Engineer: A tyrosine sits midway along the last helix of our target, a DinB-like domain-containing protein from Flavobacteriaceae, and both contacting helices of an 80-residue minibinder lean on it.

The target: MSLSSKQLASRLSQVILNGTWIANTNYKDQLTNLDYKIAIYKYNNLNSIAELTFHISYYIEGILAYFNTGKLTIKDKHSFNLPKINNQDEWENLLTNFWKQTERLLSKIEELSESDFTKPFFNIAYGDYLRNINGLIEHAYYHLGQIVLIKKLISK

The starting binder: GSESFEEFLELAEEFDDDDELRQLIILLFVMLAFLERNRRQGEGDSLFAVDIEQNIKDSRQLIKEVKEFLRRERRERRRR

The predicted pose of the binder on its target:
Amino acid sequence: MSLSSKQLASRLSQVILNGTWIANTNYKDQLTNLDYKIAIYKYNNLNSIAELTFHISYYIEGILAYFNTGKLTIKDKHSFNLPKINNQDEWENLLTNFWKQTERLLSKIEELSESDFTKPFFNIAYGDYLRNINGLIEHAYYHLGQIVLIKKLISK
Amino acid sequence: GSESFEEFLELAEEFDDDDELRQLIILLFVMLAFLERNRRQGEGDSLFAVDIEQNIKDSRQLIKEVKEFLRRERRERRRR
């Protein structure tokens, strides 16, 4: 059992699914029961809540796929290519997939050994596993900030 | 800068009794800390390195609008 792998998985779970660690909220808290019309609205031409949600989900899926296949095929230029959302069911399906893929990634992170964390993630230029998992957590909090702030500005 | 941080501390103390406004202030701080760290490091060595310039613009605009909202809330509170 690695304390590092449990701590990293716990921090990712807290930001996405169930935590109160930073700002007493998380993605699931903010997005559950959100009206899809609010989610897709582009406040002042900013990325919508749905685009930001897809953005993080895209990276989670890409990293999970890398853990499963050894291939990293995602590209940042595609990370905001949100498929059109036409109704509440399509928005909620995106969310259900996001929660599911996050849980799968948490399981993979928990399987990592201490020696795995210092291995190159994909290649040398990307740094090691620890750096990229921490990077995901930090990026998730950054975009959570955008989501919560946009939600507040829309509802005021 | 340091003046922006001081303003967030003042707002945090002013709204310590309002959980929603505290949450907004904390998340503004998290976003600012992230932006400052990435500005200094030149993040060419992580998966997320290329997602910087437009995100910085969007986040700075958003931070500006929420700061103005919070300042308006503070003025309204002080009038009461």
């Amino acid at each position: 059992m690695s304390l590092s792998s449990k701590q990293l998985a716990s921090r990712l779970s807290q930001v996405i699914l169930n935590g109160t660690w930073i700002a007493n909220t998380n993605y699931k808290d903010q997005l559950t029961n959100l009206d899809y019309k609010i989610a897709i609205y582009k406040y002042n031409n900013l990325n919508s809540i749905a685009e930001l949600t897809f953005h993080i989900s895209y990276y989670i899926e890409g990293i999970l796929a890398y853990f499963n296949t050894g291939k990293l095929t995602i590209k940042d230029k595609h990370s905001f290519n949100l498929p059109k959302i036409n109704n509440q069911d399509e928005w909620e399906n995106l969310l259900t997939n996001f929660w599911k893929q996050t849980e799968r990634l948490l399981s993979k992170i928990e399987e990592l050994s201490e020696s795995d964390f210092t291995k190159p993630f994909f290649n040398i230029a990307y740094g090691d596993y620890l750096r990229n998992i921490n990077g995901l957590i930090e990026h998730a909090y950054y975009h959570l900030g955008q989501i919560v702030l946009i939600k507040k500005l829309i509802s005021k | 800068g340091s003046e922006s941080f001081e303003e967030f501390l003042e707002l945090a103390e002013e709204f310590d009794d309002d959980d929603e406004l505290r949450q907004l202030i904390i998340l503004l701080f998290v976003m600012l800390a992230f932006l400052e760290r990435n500005r200094r490091q030149g993040e060419g060595d992580s998966l997320f390195a290329v997602d910087i310039e437009q995100n910085i613009k969007d986040s700075r605009q958003l931070i500006k609008e929420v700061k103005e909202f919070l300042r308006r809330e503070r003025r309204e509170r002080r009038r009461r």

Analyst: That is Tyr142. Every structure and binding change here is a model's prediction, with nothing measured. Edited residues are the binder's, and their partners are the target's unless noted.

Engineer: The first step is L35Q+F48Y+D51P. Leu35 rests on Tyr142, Phe48 nestles among Tyr59, Gly135, Leu136 and His139, and Asp51 lies against the like-charged Asp76. Does binding improve?

Analyst: No, a predicted regression. Tyr48 adds a hydrogen bond to Leu136's backbone and Pro51 removes the repulsion, but Gln35 only grazes Tyr142. Lost nonpolar packing may outweigh those gains.

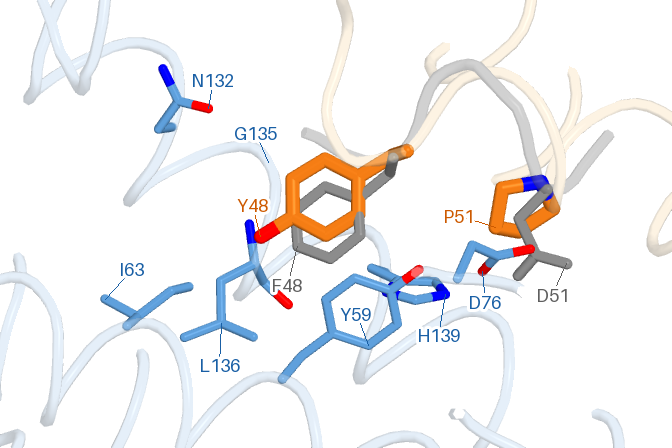
F48Y and D51P near Tyr59, Asp76 and Leu136, with old side chains gray, new ones orange and target residues blue. These views use one predicted model apiece and draw its polar contacts as dashes; the discussion ignores those that don't recur across predictions.

Engineer: Say we make L24F+F48L+D51F, where Leu24 touches Val148 and Lys152. Gain, loss or no real change?

Analyst: A large predicted loss. No reliable pose emerges, so contacts cannot explain it.

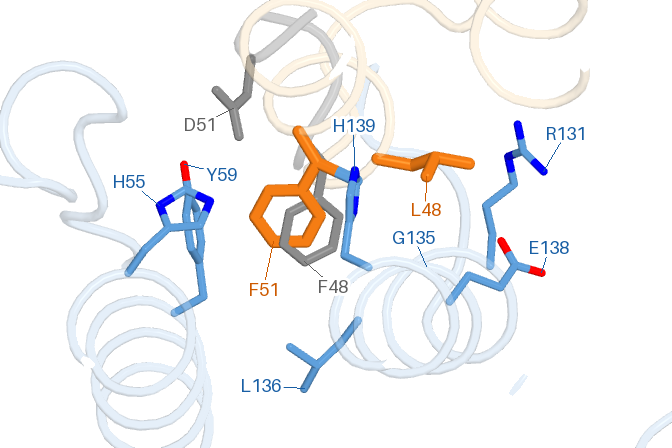
F48L and D51F near Tyr59, Leu136 and His139.

Engineer: What happens to affinity with S46M+F48D+F69H? Ser46 skims Ala125, Tyr126 and Asn132, while Phe69 meets Lys152 and Lys156.

Analyst: Predicted affinity falls, and the binder shifts. Met46 reaches Ile63 and Phe121, and His69 moves to Leu153, but Asp48 has no lasting partner. A carboxylate probably suits that largely nonpolar pocket poorly.

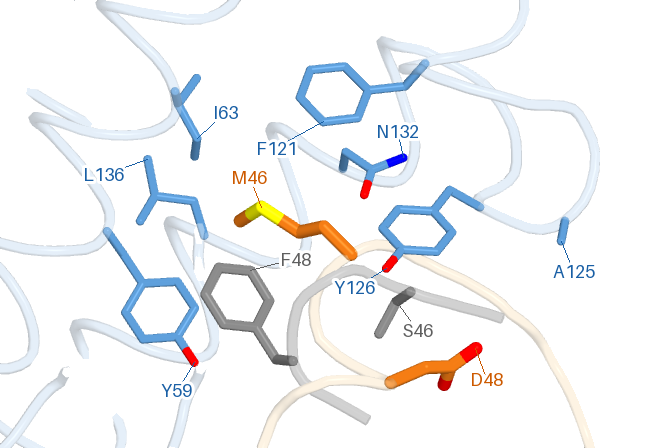
S46M and F48D near Tyr59, Ile63 and Phe121.

Engineer: How does G44P+L47V affect the favourability of binding? Gly44 brushes Ala125, and Leu47 contacts Tyr59, Ile63 and Tyr126.

Analyst: It goes up in the model, making this the working design. Pro44 lies against Arg131. Val47 trades Ile63 for Leu72 and Phe121, and its backbone hydrogen-bonds to Asn132. Proline and a beta-branched residue both restrict the backbone, so they may steady the loop.

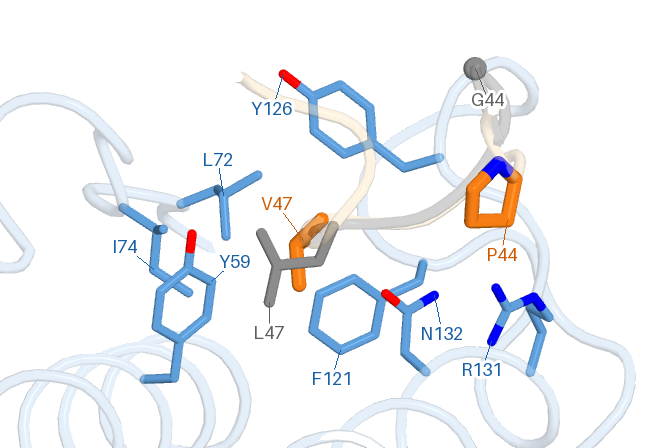
G44P and L47V near Phe121, Arg131 and Asn132.

Engineer: Assume V47I+F69L, replacing that valine and the ring against Lys152 and Lys156. Is binding predicted to drop?

Analyst: Yes, sharply. Ile47 exchanges Leu72 for Ile63, and Leu69 keeps only Lys152. The smaller leucine may cover the lysines' hydrocarbon stems less well, though neither edit is isolated.

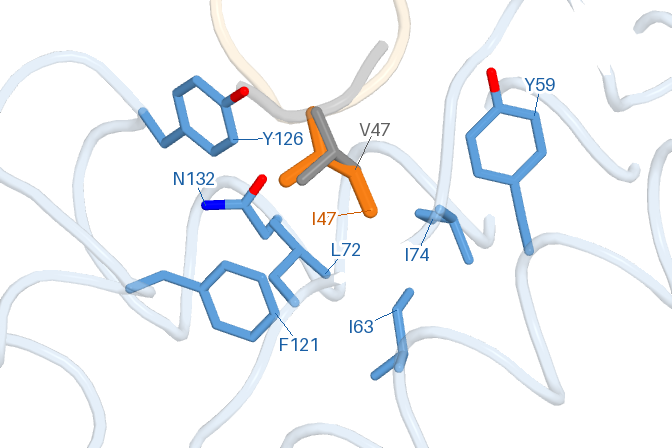
V47I near Ile63, Leu72 and Phe121.

Engineer: Is L28M+D45Q+N55A an improvement? Leu28 touches Leu149, Asp45 hovers near Ala125 and Arg131, and Asn55 hydrogen-bonds to Tyr142 and Gln146.

Analyst: No, predicted binding weakens. In a shifted pose, Met28 extends to Tyr142 and Gln45 makes backbone bonds with Ala125 and Gly127. Ala55 cannot form side-chain hydrogen bonds, which may be the cost.

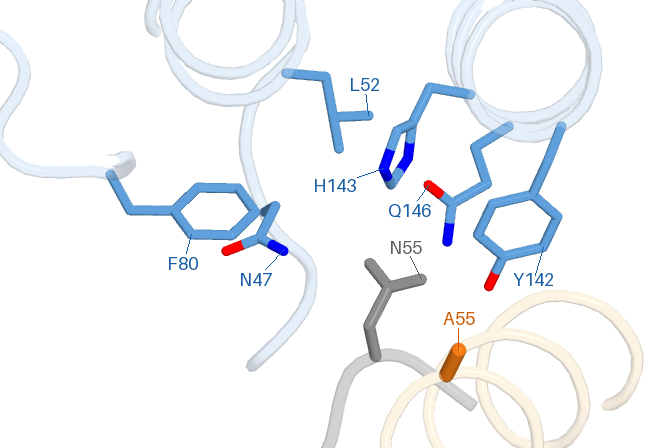
N55A near Tyr142 and Gln146.

Engineer: Say we try L28M+V30I+V47I. Leu28 is on Leu149, Val30 on Tyr141, and Val47 among Tyr59, Leu72, Phe121 and Tyr126. Gain or loss?

Analyst: A predicted gain, and the new working design. Met28 keeps Leu149, Ile30 adds Ile22, and Ile47 fits against Ile63, Phe121, Tyr126 and Asn132. Binder Asp45 also forms a salt bridge with Arg131. Fuller packing plausibly helps, but M28 and I47 also appear in losses, so context matters.

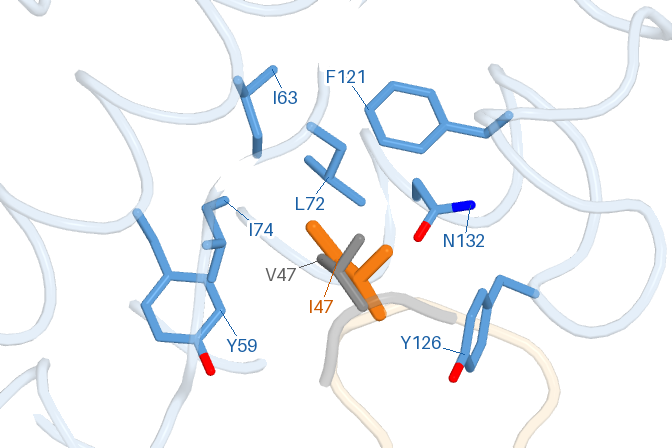
V47I near Ile63, Tyr126 and Asn132.

Engineer: What does M31F+D45Q do to affinity? Met31 spans Tyr142, Gly145, Gln146 and Leu149, and Asp45 holds that salt bridge.

Analyst: Predicted affinity holds about steady, so the working design stays. The pose moves, Phe31 settles on Glu138, His139 and Tyr142, and Gln45 lets go of Arg131. New contacts, including binder Leu11 on Leu149, may compensate.

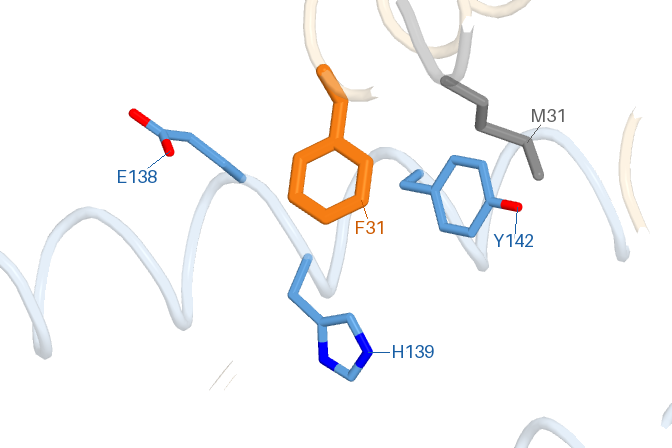
M31F near Glu138, His139 and Tyr142, with the old binder laid onto the new pose.

Engineer: How does favourability respond to L24A+Q61A+V66M? Leu24 leans on Lys152, Gln61 has no regular partner, and Val66 touches Leu149 and Leu153.

Analyst: It goes down in the prediction. Met66 keeps the same partners, Ala61 grazes Leu46, and Ala24 sits on Val148 and Leu149. Binder Gln23 and Ile26 lose their hold on target Ala23, perhaps because the smaller alanine lets their helix settle differently.

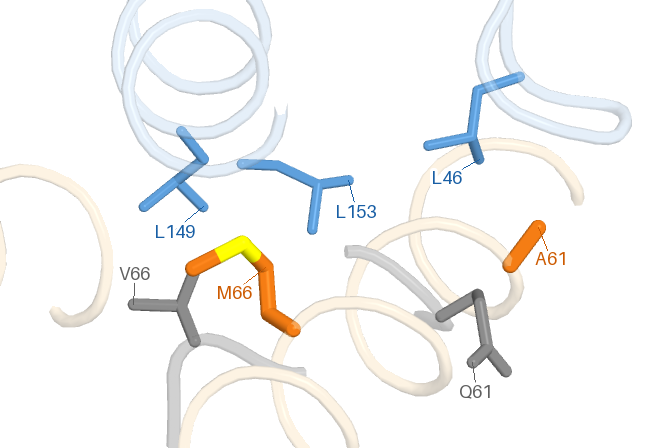
V66M and Q61A near Leu46, Leu149 and Leu153.

Engineer: Assume F34R+S46N+D51E. Phe34 covers Glu138, His139 and Tyr142, Ser46 touches Arg131, and Asp51 is free. Does predicted binding drop?

Analyst: Yes, and the pose changes. Arg34 pairs with Glu138, Asn46 bonds to Arg131's backbone, and Glu51 bonds to His55, Tyr59 and His139 while approaching the like-charged Asp76. These polar links apparently cannot repay the lost ring packing and added repulsion.

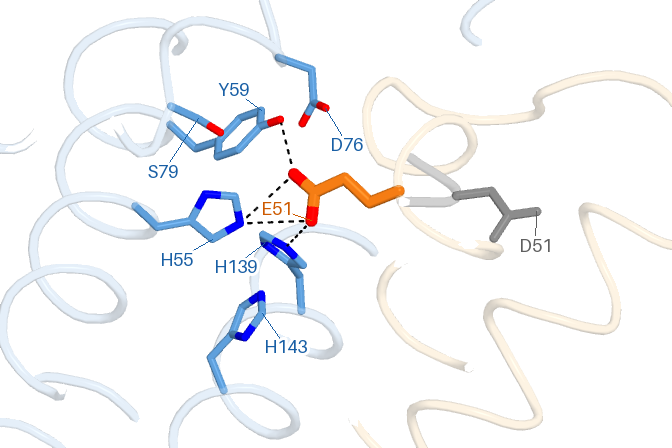
D51E near His55, Tyr59, Asp76 and His139.

Engineer: Does L24A+N55A improve binding? Leu24 contacts Lys152, and Asn55 hydrogen-bonds to Tyr142.

Analyst: No, a large predicted regression. Ala24 lies against Gly145, Val148 and Leu149, and Ala55 reaches Tyr142 through packing and a backbone bond. Binder Gln23 again loses its bond to Ala23, so both trimmed side chains may help position the binder.

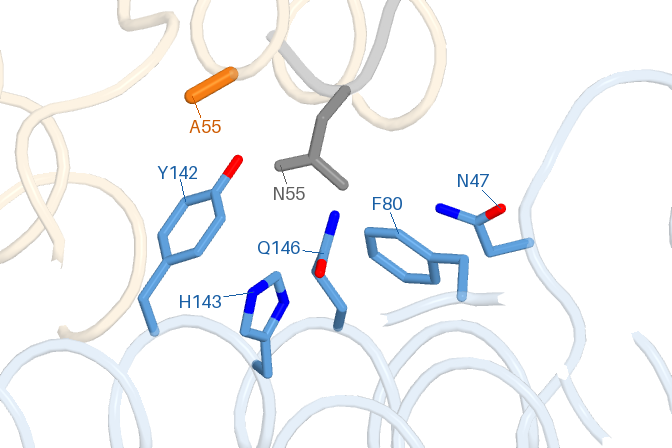
N55A near Tyr142 and Gln146.

Engineer: Say we introduce L27A+L62S. Leu27 sits on Ala23, Gly145 and Val148, and Leu62 on Leu46, Gln146, Leu149 and Ile150. Which way does binding go?

Analyst: A heavy predicted loss, without a trustworthy pose. Shrinking both leucines probably strips away central hydrophobic packing.

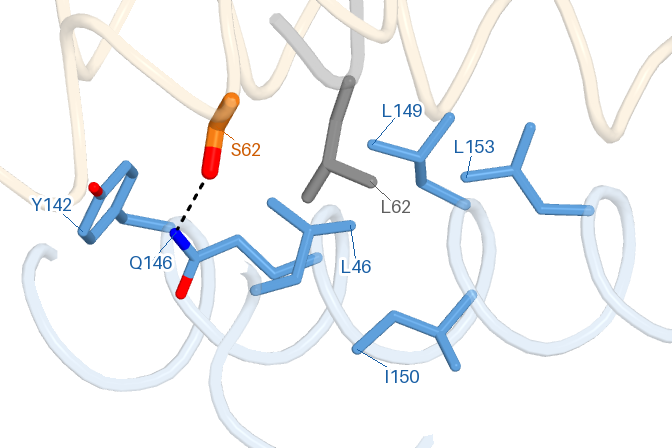
L62S near Leu46, Leu149 and Ile150.

Engineer: What happens to affinity with D45Q+I56L+F69L? Asp45 pairs with Arg131, Ile56 skims Tyr142, and Phe69 rests on Lys152.

Analyst: Predicted affinity falls steeply as the binder shifts. Gln45 swaps the salt bridge for a backbone bond to Ala125, Leu56 stays marginal, and Leu69 adds Leu153. D45Q is tolerated alongside M31F, while F69L recurs in a large loss, making it the likelier suspect.

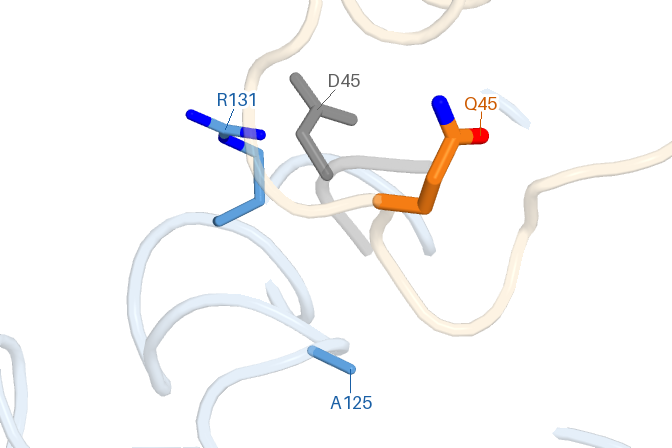
D45Q near Ala125 and Arg131.

Engineer: How is favourability affected by R37S+F48L? Arg37 bridges to Glu138 but is near Arg131, and Phe48 fills the pocket by Leu136.

Analyst: It goes down in the model. Ser37 disengages, while Leu48 keeps the pocket contacts and adds a backbone bond to His139. The missing salt bridge or a looser fit could be responsible.

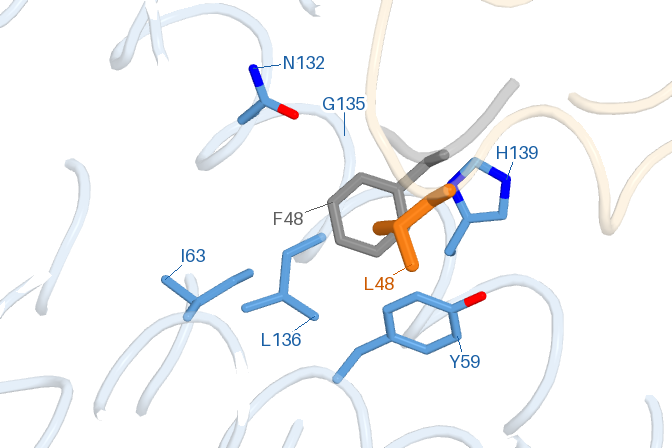
F48L near Tyr59, Leu136 and His139.

Engineer: Assume Q23L+F48W+S59I. Gln23 bonds to Ala23's backbone, Phe48 is in its pocket, and Ser59 bonds to Tyr142 and Gln146. Is a drop predicted?

Analyst: Yes, a large one, with an altered pose. Trp48 gains a bond to Asn132, but Leu23 detaches and Ile59 hardly reaches Tyr142. Neither aliphatic side chain can replace the hydrogen bonds, which likely matters.

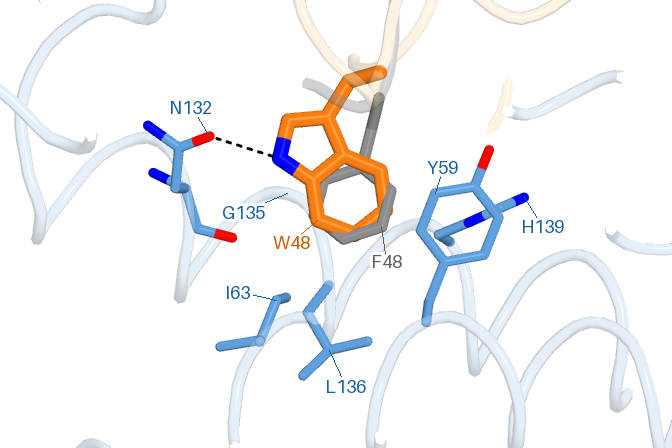
F48W near Tyr59, Asn132 and His139.

Engineer: Is F34L+F48L an improvement? Both rings touch His139, with Phe34 also on Glu138 and Tyr142.

Analyst: No, predicted binding is far weaker. The binder moves and Leu48 stays in the pocket, but Leu34 loses touch. This shallow patch seems to need a broad ring.

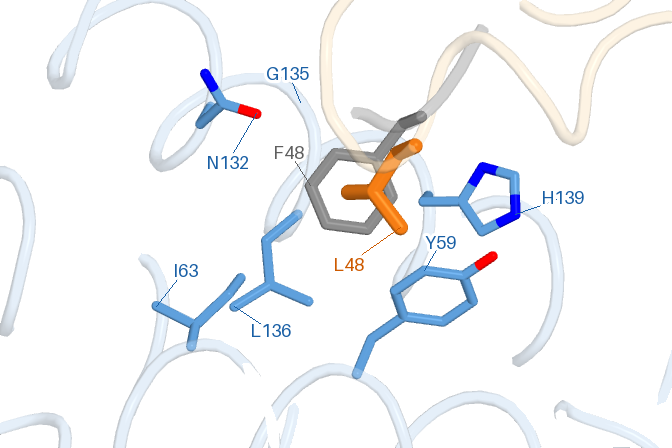
F48L near Tyr59, Gly135 and Leu136.

Engineer: Say we make F34S+I47W+V66I. Phe34 covers that patch, Ile47 lies by Phe121 and Tyr126, and Val66 meets Leu149 and Leu153. Gain or loss?

Analyst: A large predicted loss. Ile66 keeps its partners and Trp47 spreads to Tyr59, Leu72 and Ile74, but Ser34 comes away. The missing ring or tryptophan's bulk may drive the accompanying change of pose.

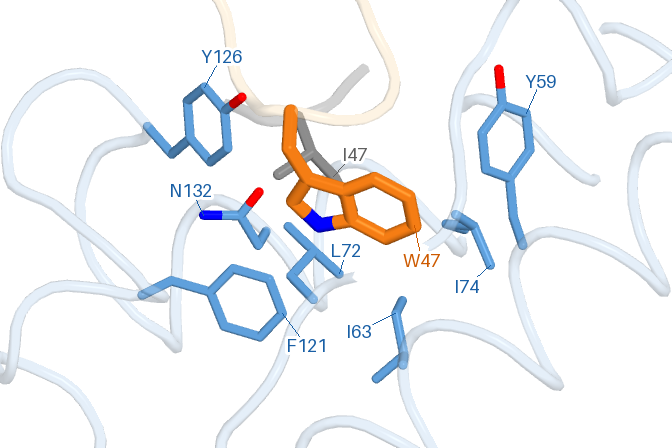
I47W near Tyr59, Leu72 and Ile74.

Engineer: What becomes of affinity with D45P+S46V? Both old residues touch Arg131, Asp45 through its salt bridge.

Analyst: Predicted affinity falls sharply. Pro45 turns to Tyr126, Val46 adds Asn132, and binder Glu43 takes over the bridge. These contacts hardly explain the drop, though consecutive prolines might strain the loop.

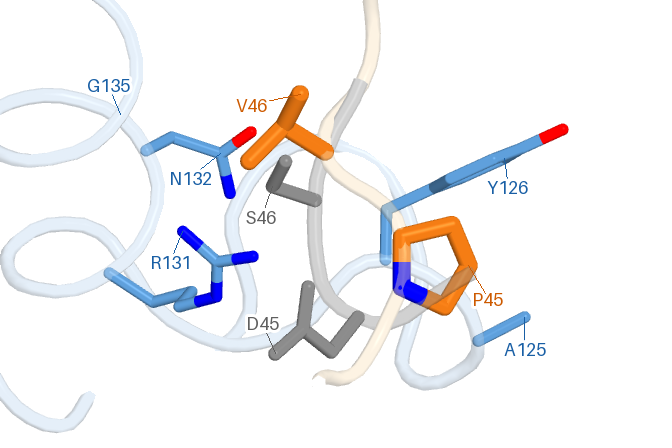
D45P and S46V near Tyr126, Arg131 and Asn132.

Engineer: How does L24A+I47V+E65Q affect favourability? Leu24 is on Lys152, Ile47 among Ile63, Phe121 and Tyr126, and Glu65 bonds to Tyr43 and Asn44.

Analyst: It goes far down in the prediction. The pose shifts, Ala24 moves to Val148 and Leu149, Val47 packs only against Tyr126, and Gln65 abandons its bonds for Leu46. Several anchors seem to loosen together.

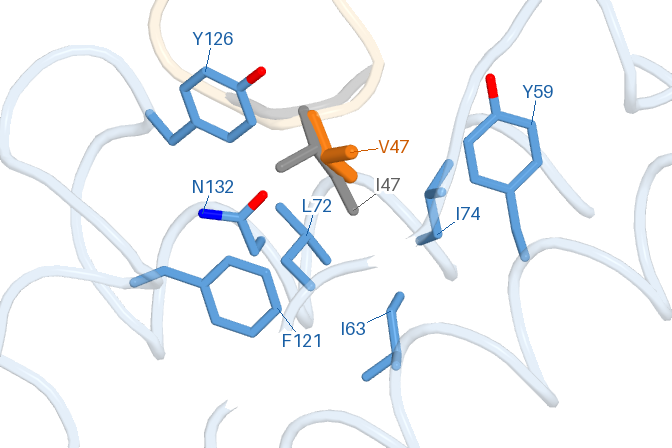
I47V near Ile63, Phe121 and Tyr126.

Engineer: Which design is best overall?

Analyst: The one carrying L28M+V30I+G44P+L47I, with a confidently modelled interface and far better predicted binding than the start: GSESFEEFLELAEEFDDDDELRQLIILMFIMLAFLERNRRQGEPDSIFAVDIEQNIKDSRQLIKEVKEFLRRERRERRRR

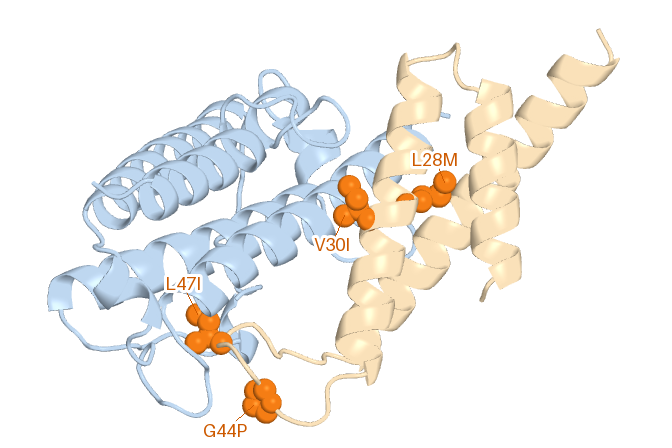
The final complex, target pale blue and binder pale orange, with side chains that differ from the start as orange spheres.

Engineer: What does this target want from a binder?

Analyst: Edits come in groups, so individual roles are inferred. The predictions favor substantial nonpolar side chains at binder positions 24, 27, 28, 30, 31 and 62, along the target helix from Tyr141 to Lys152. They favor phenylalanine at 34 over Tyr142, at 48 beside Leu136 and at 69 on Lys152. The loop does best with Pro44 and a mid-sized branched residue at 47, facing Phe121 and Tyr126.

They also favor keeping binder Gln23, Asn55, Ser59 and Glu65 for hydrogen bonds and Arg37 for target Glu138. Avoid shrinking the leucine anchors, putting charge at 48, crowding target Asp76 with acids, or trading ring packing for extra polar contacts.